# Mutating a minibinder against a BetI-type repressor domain

The target was a Nocardia protein containing the C-terminal domain of a BetI-type transcriptional repressor, and the sequence used may cover only that domain.

Target sequence: MLNLGAFGGGAALRDREYSALYARQAALLRRGQDHGQLRADLDPQLLAVTYQGMVDSMLDYLDTNPDVDPLTYADHVADVLLAGITPPGKR

The starting design was a 72-residue minibinder: PAPPLSRDAFTAKRTVTEVDGVRLEIVDLDLRYVVDGKLLTLRNRIIIREADGRRTITVEPSATERPADADE

Folding the sequences together gives this model.
Amino acid sequence: MLNLGAFGGGAALRDREYSALYARQAALLRRGQDHGQLRADLDPQLLAVTYQGMVDSMLDYLDTNPDVDPLTYADHVADVLLAGITPPGKR
Amino acid sequence: PAPPLSRDAFTAKRTVTEVDGVRLEIVDLDLRYVVDGKLLTLRNRIIIREADGRRTITVEPSATERPADADE
């Protein structure tokens, strides 16, 4: 895994940068939760991690499926995630 | 309590350009909403670069805030 271990140095940097990103995303999500715009019963850190996981999975799929329209898939991600993070009883 | 986010709060928008045989497709996936007069933006910028039959896909995530009242 040493060629993917170029991720060893670069991945460690990206992991720390992603940790800071998750924390900032979580802080912003928490503010939306506190004001009733987003459902309050989800851990905002796990929400940020979950969202980025959906995006990462999309990139992997797009990479191996060049006929899939990136805009269509990104819109799908937005639709699914928004439905999951809005308060219960909303459409 | 504030109103729940509308579908318009979470958008995907595409920009395509081509320079010197390199096709660049940018898809900006933005979650945006206003809290206490600040516009909060959680962005994933997906960058698809195609050149010479080779295709790469990367993402640049960011989370920012700015005053929201510039256009209100």

The site was mostly helical, with nonpolar residues such as L28, V55, L59 and L82, charged ones such as R31, D75 and D79, and a loop bearing Q37. The binder met it with four strands and their loops. Structures and outcomes alike were computed predictions, with nothing measured in a laboratory.

Each step mutated the template, the best design up to then, beginning with the starting design. Below, position numbers refer to the binder, and names such as Y51 refer to the target.

1. The first step changed P to N at position 1, in the N-terminal loop, and T to S at position 58, in strand 4. The old residues only grazed H35 and L59, respectively. Predicted affinity rose, and this design became the template. The replacements stayed just as peripheral, while the arginine at position 55 gained a hydrogen bond to the D63 backbone. Neither mutation's own contacts explained the gain.

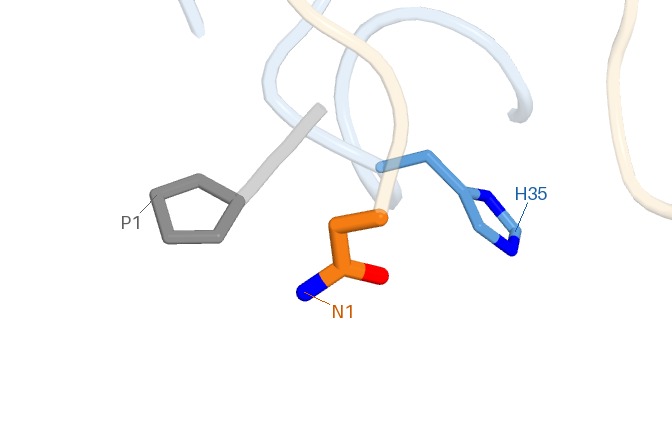
P to N at position 1 near H35, with the old binder laid onto the new pose; the old side chain is gray, the new one orange and target residues blue. The close-ups each come from a single predicted structure, whose polar contacts are dashed; some don't hold up in repeat predictions, and the text doesn't count them.

2. The mutations were V to Y at position 27, in strand 2, and K to T at position 38, in strand 3. The valine lay against P70, and the lysine brushed R31. Predicted affinity held level, so the template stayed. Tyrosine reached L71 as well as P70, and threonine remained marginal. There seemed to be room for a ring, but no evident reward.

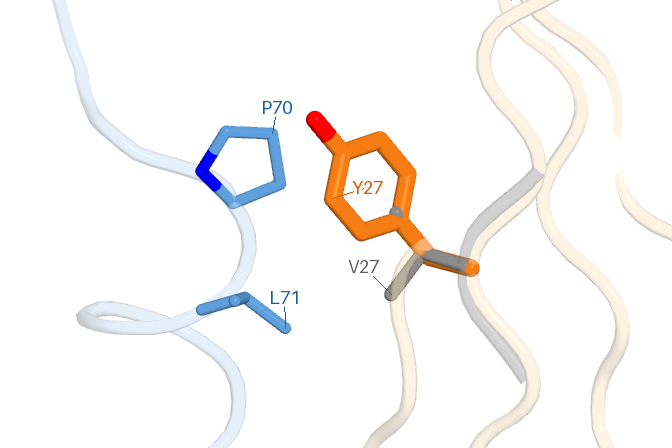
V to Y at position 27, with P70 and L71.

3. This step combined L to A at loop position 5 with L to Q at position 31, in strand 2. The first leucine rested on Q37 and L38 and shared a backbone hydrogen bond with Q37; the second skimmed L29, L82 and I85. The pair was computed to be unfavorable and was dropped. Alanine kept the bond but lost L38, and glutamine settled against L81. Shortening one leucine and making the other polar probably weakened the nonpolar packing.

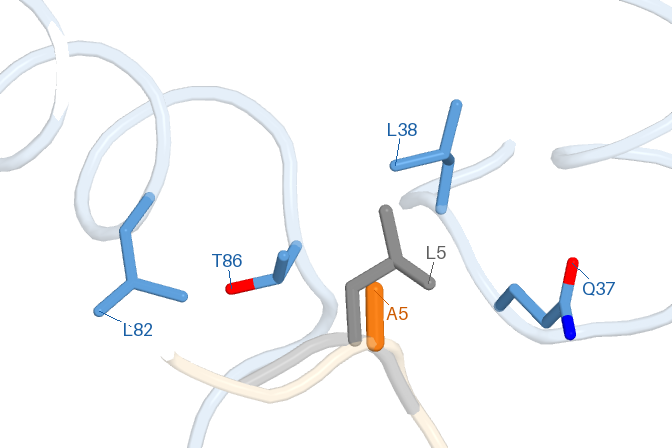
L to A at position 5, with Q37, L38, L82 and T86.

4. Next came P to Q at loop position 3 and E to A at position 65, in strand 4. The proline hardly reached Q37, whereas the glutamate formed a salt bridge with R31. The design ranked about the same and was not kept. Glutamine added little, and alanine gave up the bridge, which was apparently dispensable, perhaps because water competes for such charges.

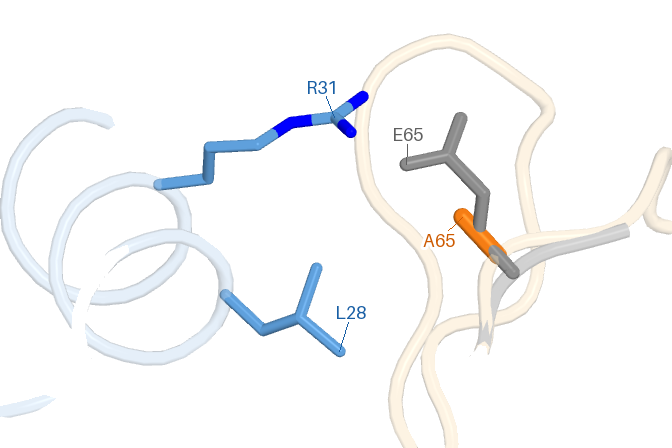
E to A at position 65, with L28 and R31.

5. Strand 3 received N to T at position 44 and I to Y at position 46. The asparagine hydrogen-bonded to Y51 and Q52 and lay on V55, while the isoleucine covered M58 and L59. Predicted affinity fell, leaving the template unchanged. Threonine lost the Y51 bond, and tyrosine bonded to the L59 backbone but left M58. The salt bridge from position 14 to D69 also disappeared. Threonine may have been too short, or tyrosine too bulky.

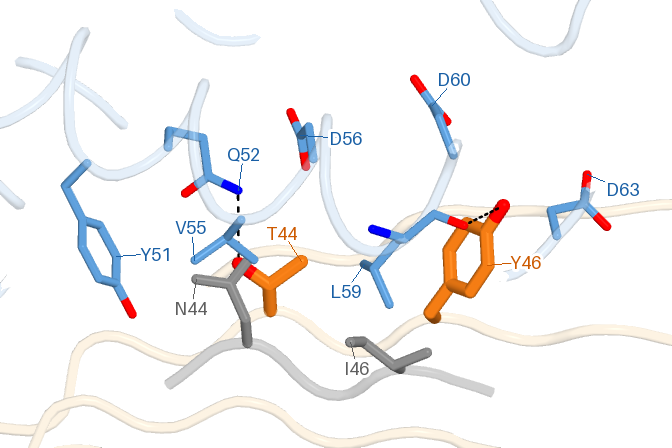
N to T at position 44 and I to Y at position 46, with Y51, Q52, V55 and L59.

6. The step paired L to R at position 29, in strand 2, with I to Y at position 57, in strand 4. The leucine sat loosely near Y51, V55, M58 and A74, and the isoleucine contacted L59, L62 and D63. The design ranked far worse and was discarded. Arginine met A74, while tyrosine lost L59 and bonded to the L62 backbone. Position 55 traded its bonds to the L62 and D63 backbones for one to P66. A charge in nonpolar surroundings was a plausible cause, though the ring may also have disturbed the fit.

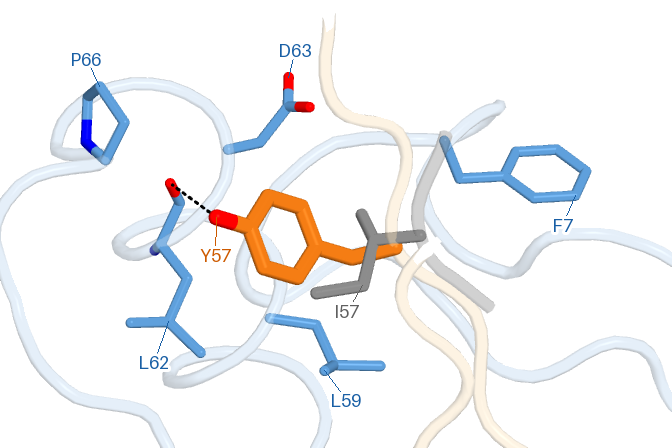
I to Y at position 57, with L59, L62, D63 and P66.

7. The mutations were L to Y at position 40, in strand 3, and V to A at position 59, in strand 4. The leucine leaned on L28 and R31, and the valine on L59. Together the changes were predicted to diminish binding, and neither was kept. Both replacements retained those partners, but position 27 lost P70 and position 65 lost its salt bridge. Since step 4 tolerated losing that bridge, poorer packing seemed the likelier reason.

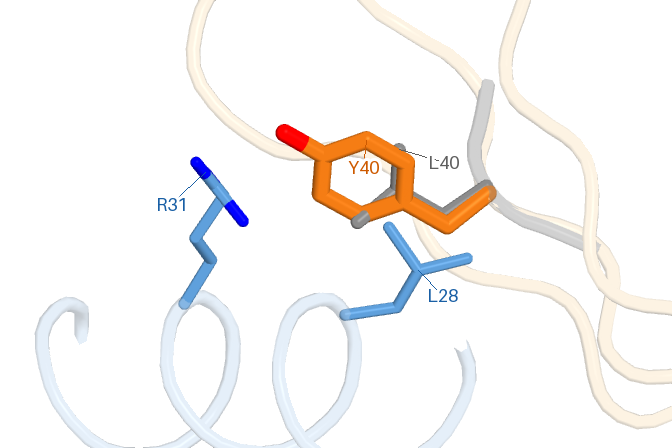
L to Y at position 40, with L28 and R31.

8. Two loops were mutated, by A to G at position 2 and D to T at position 69. The alanine touched Q37, and the aspartate had no lasting target contact. The pair was predicted to boost binding and entered the template. Glycine only skimmed H35, G36 and Q37, and threonine found no steady partner. The contacts offered no explanation, although removing a negative charge might have suited a site with several aspartates.

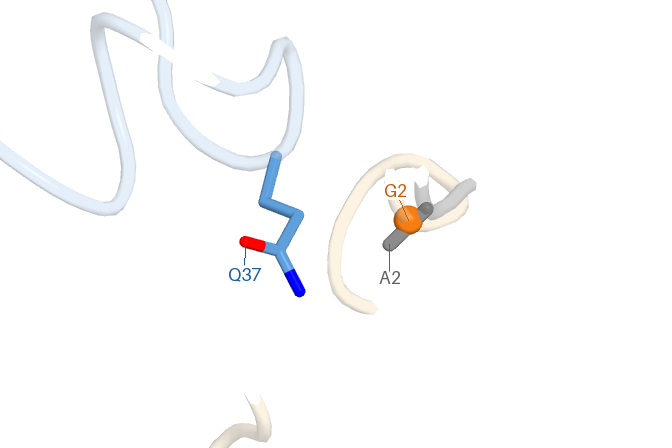
A to G at position 2, with Q37.

9. This step made R to H at loop position 7 and F to Y at position 10, in strand 1. The arginine formed salt bridges with D75 and D79 and lay on A78; the phenylalanine nestled among Y51, A78, L81 and L82. Predicted affinity fell, and the template stood. Tyrosine kept those neighbors and hydrogen-bonded to Y51, but histidine lost the bridges, and the N-terminal loop let go of H35 and P87 and lost its backbone bond to Q37. Histidine, shorter and mostly neutral, was probably a poor partner for the aspartates.

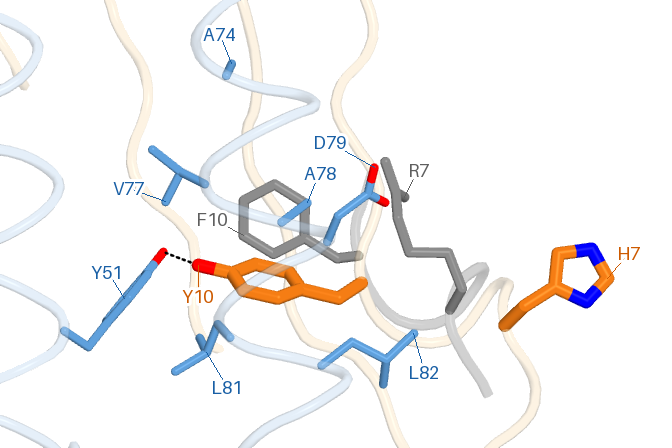
F to Y at position 10 and R to H at position 7, with Y51, A78, D79, L81 and L82.

10. Strand 1 received F to I at position 10 and R to K at position 14. The phenylalanine occupied the patch by Y51, while the arginine paired with D69 and lay along L71. The combination was computed to be unfavorable and was set aside. Lysine preserved both contacts, but isoleucine no longer reached Y51, and the N-terminal loop slipped as in step 9. This pointed to the missing ring without isolating it.

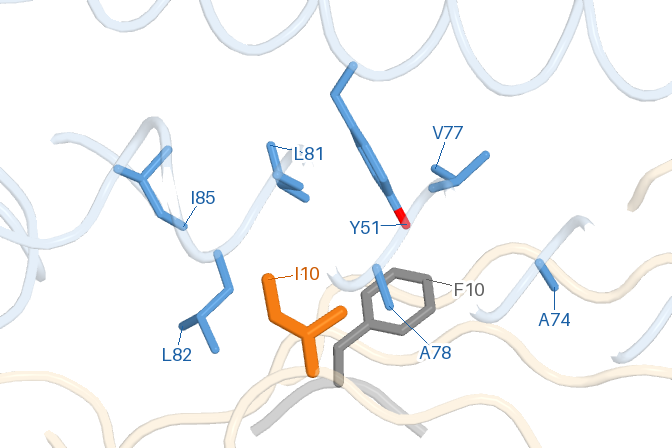
F to I at position 10, with Y51, A78, L81 and L82.

11. The N-terminal loop took P to A at both positions 3 and 4. The first proline grazed Q37, and the second rested on P87. Predicted affinity was essentially unchanged, as was the template. Alanine at position 4 still met P87, suggesting that neither proline's rigidity was essential.

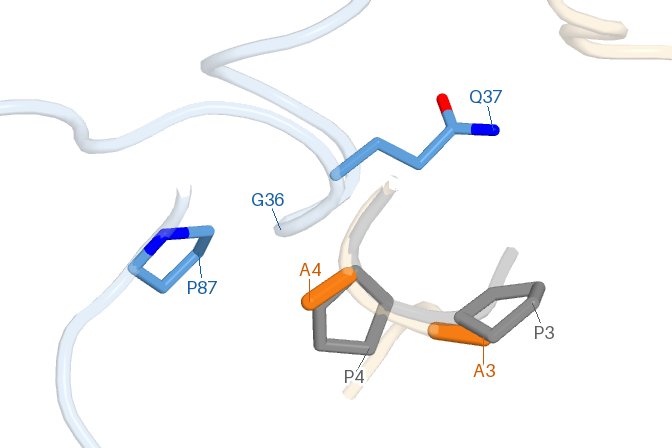
P to A at positions 3 and 4, with G36, Q37 and P87.

12. Here the mutations were P to Y at position 3, on the fringe of Q37, and P to S at position 61, where strand 4 contacted L2 and L21. The pair was computed to be neutral and was not retained. Tyrosine stayed peripheral. Serine, which has the backbone NH that proline lacks, kept L21 and exchanged packing on L2 for a backbone hydrogen bond, possibly an even trade.

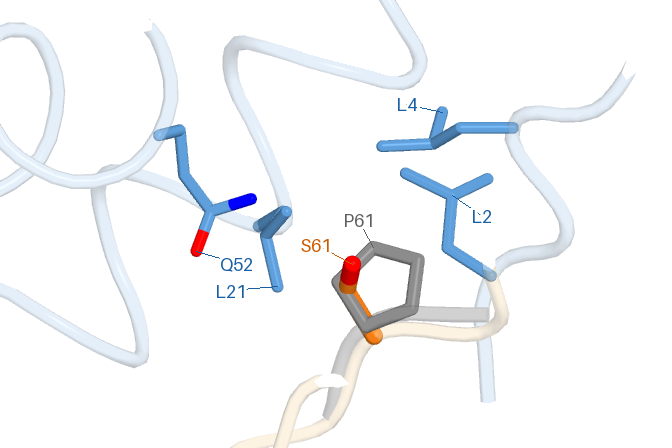
P to S at position 61, with L2, L4, L21 and Q52.

13. The step joined P to V at position 4, which touched P87, with V to E at position 34, in strand 2, whose backbone bonded to Q37. The design ranked worse and was dropped. The new valine reached T86 as well as P87, and glutamate kept the bond. The contacts did not account for the decline, though glutamate generally favors strands less than valine does.

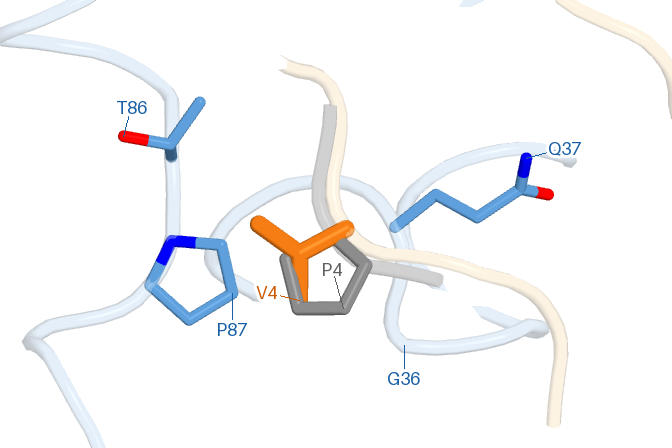
P to V at position 4, with G36, Q37, T86 and P87.

14. The mutations were S to Q at loop position 6, which brushed L82, and I to L at position 46, which covered M58 and L59. Predicted affinity stayed level, and the template remained. Glutamine was also marginal, while leucine sat more loosely among V55, M58, L59 and L62. A similarly sized aliphatic residue appeared acceptable there.

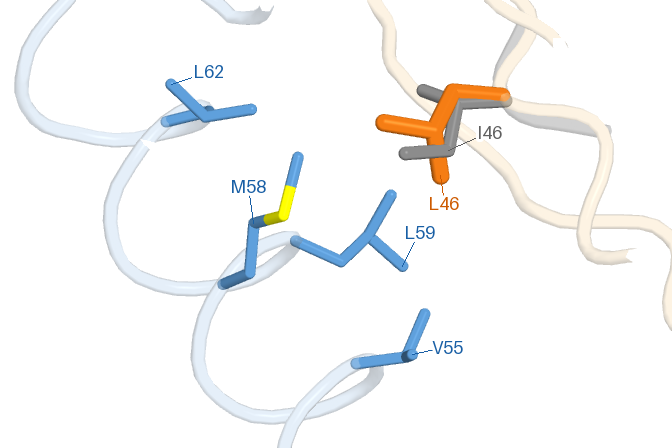
I to L at position 46, with V55, M58, L59 and L62.

15. This step made G to A at position 2, which skimmed H35, G36 and Q37, and K to R at position 38, near R31. The design ranked alongside the template without replacing it. Alanine regained Q37, and arginine brought a like charge close to R31. The tolerated reversal hinted that glycine was not the main source of the gain in step 8.

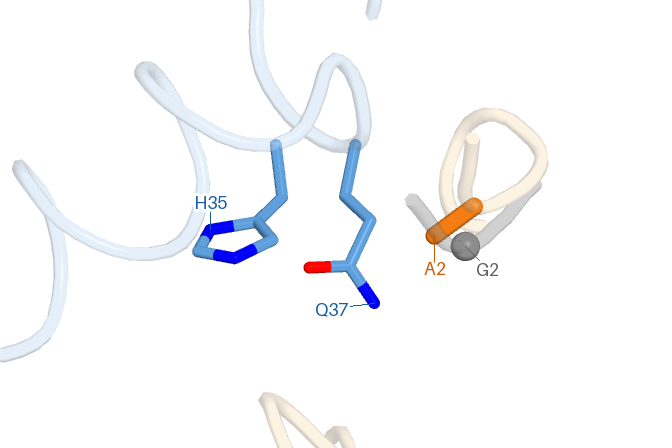
G to A at position 2, with H35 and Q37.

16. The mutations were V to W at position 34, whose backbone bonded to Q37, and T to W at position 41, in strand 3, barely within reach of L28. They were predicted to diminish binding and were not adopted. The Q37 bond survived, but neither ring gained packing on the target, and position 55 lost its D63 bond. As in step 13, replacing a strand-favoring, beta-branched residue may have unsettled the binder's own sheet.

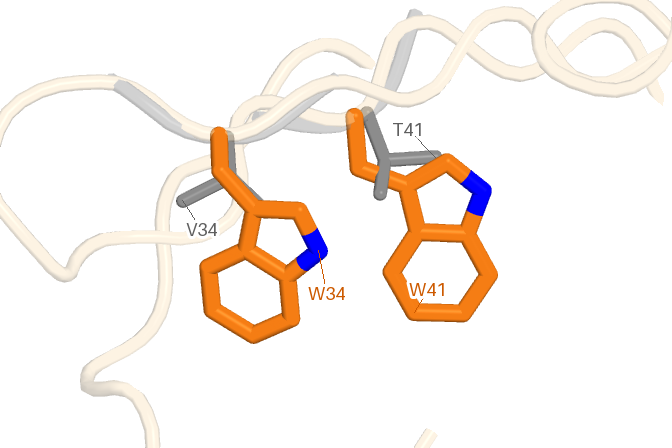
V to W at position 34 and T to W at position 41, with no target residue close enough to be drawn.

17. Next were S to A at position 6, at the edge of L82, and E to R at position 60, where strand 4 touched M1. Predicted affinity scarcely moved, and the template stayed. Alanine remained marginal and arginine made no lasting contact, so the touch on the target's terminus probably mattered little.

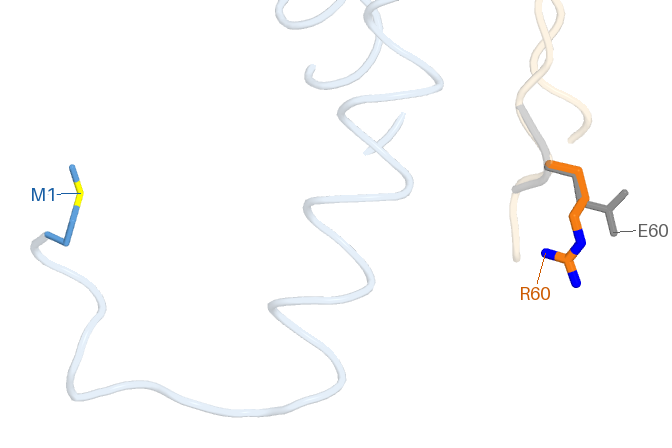
E to R at position 60, with M1.

18. The step combined G to L at position 2, loosely beside H35, G36 and Q37, with D to H at loop position 36, which lay against H35 and hydrogen-bonded to it. The pair was computed to be neutral and was not kept. Leucine packed against H35 and Q37 and added a backbone bond to H35, while histidine preserved the aspartate's contacts. Position 35 lost R31, perhaps offsetting the additions.

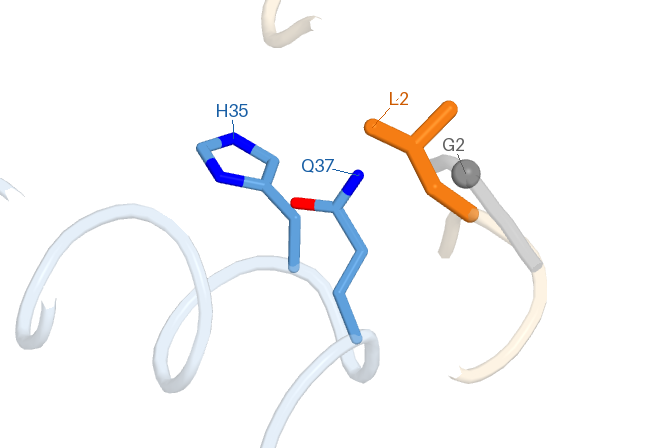
G to L at position 2, with H35 and Q37.

The best design was the template from step 8, carrying P to N at position 1, A to G at position 2, T to S at position 58 and D to T at position 69. It ranked far better than the start, and its interface was predicted with confidence.

Final sequence: NGPPLSRDAFTAKRTVTEVDGVRLEIVDLDLRYVVDGKLLTLRNRIIIREADGRRTISVEPSATERPATADE

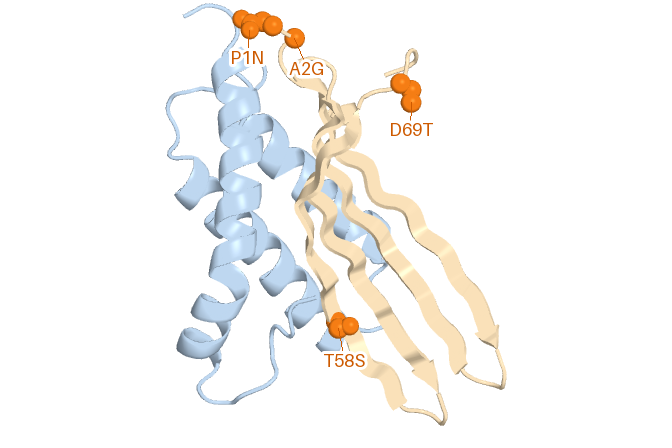
The whole final complex, with the target pale blue, the binder pale orange and side chains that differ from the start as orange spheres.

Because mutations came in pairs, the preferences of this target remained inferences. The predictions favored keeping a nonpolar core: phenylalanine at position 10 against Y51, A78, L81 and L82, leucines at positions 5, 29, 31 and 40, and medium-sized aliphatic residues at positions 46, 57 and 59 around L59. They also favored arginine at position 7 for D75 and D79, asparagine at position 44 for Y51 and Q52, and valine at position 34. Positions 2, 3, 6, 38, 60 and 65 were permissive, and the predicted gains came from small changes at the margins. The changes to avoid, on these predictions, were charged or polar residues in nonpolar patches, shortened core side chains, and bulky rings at positions 34, 40, 41, 46 and 57.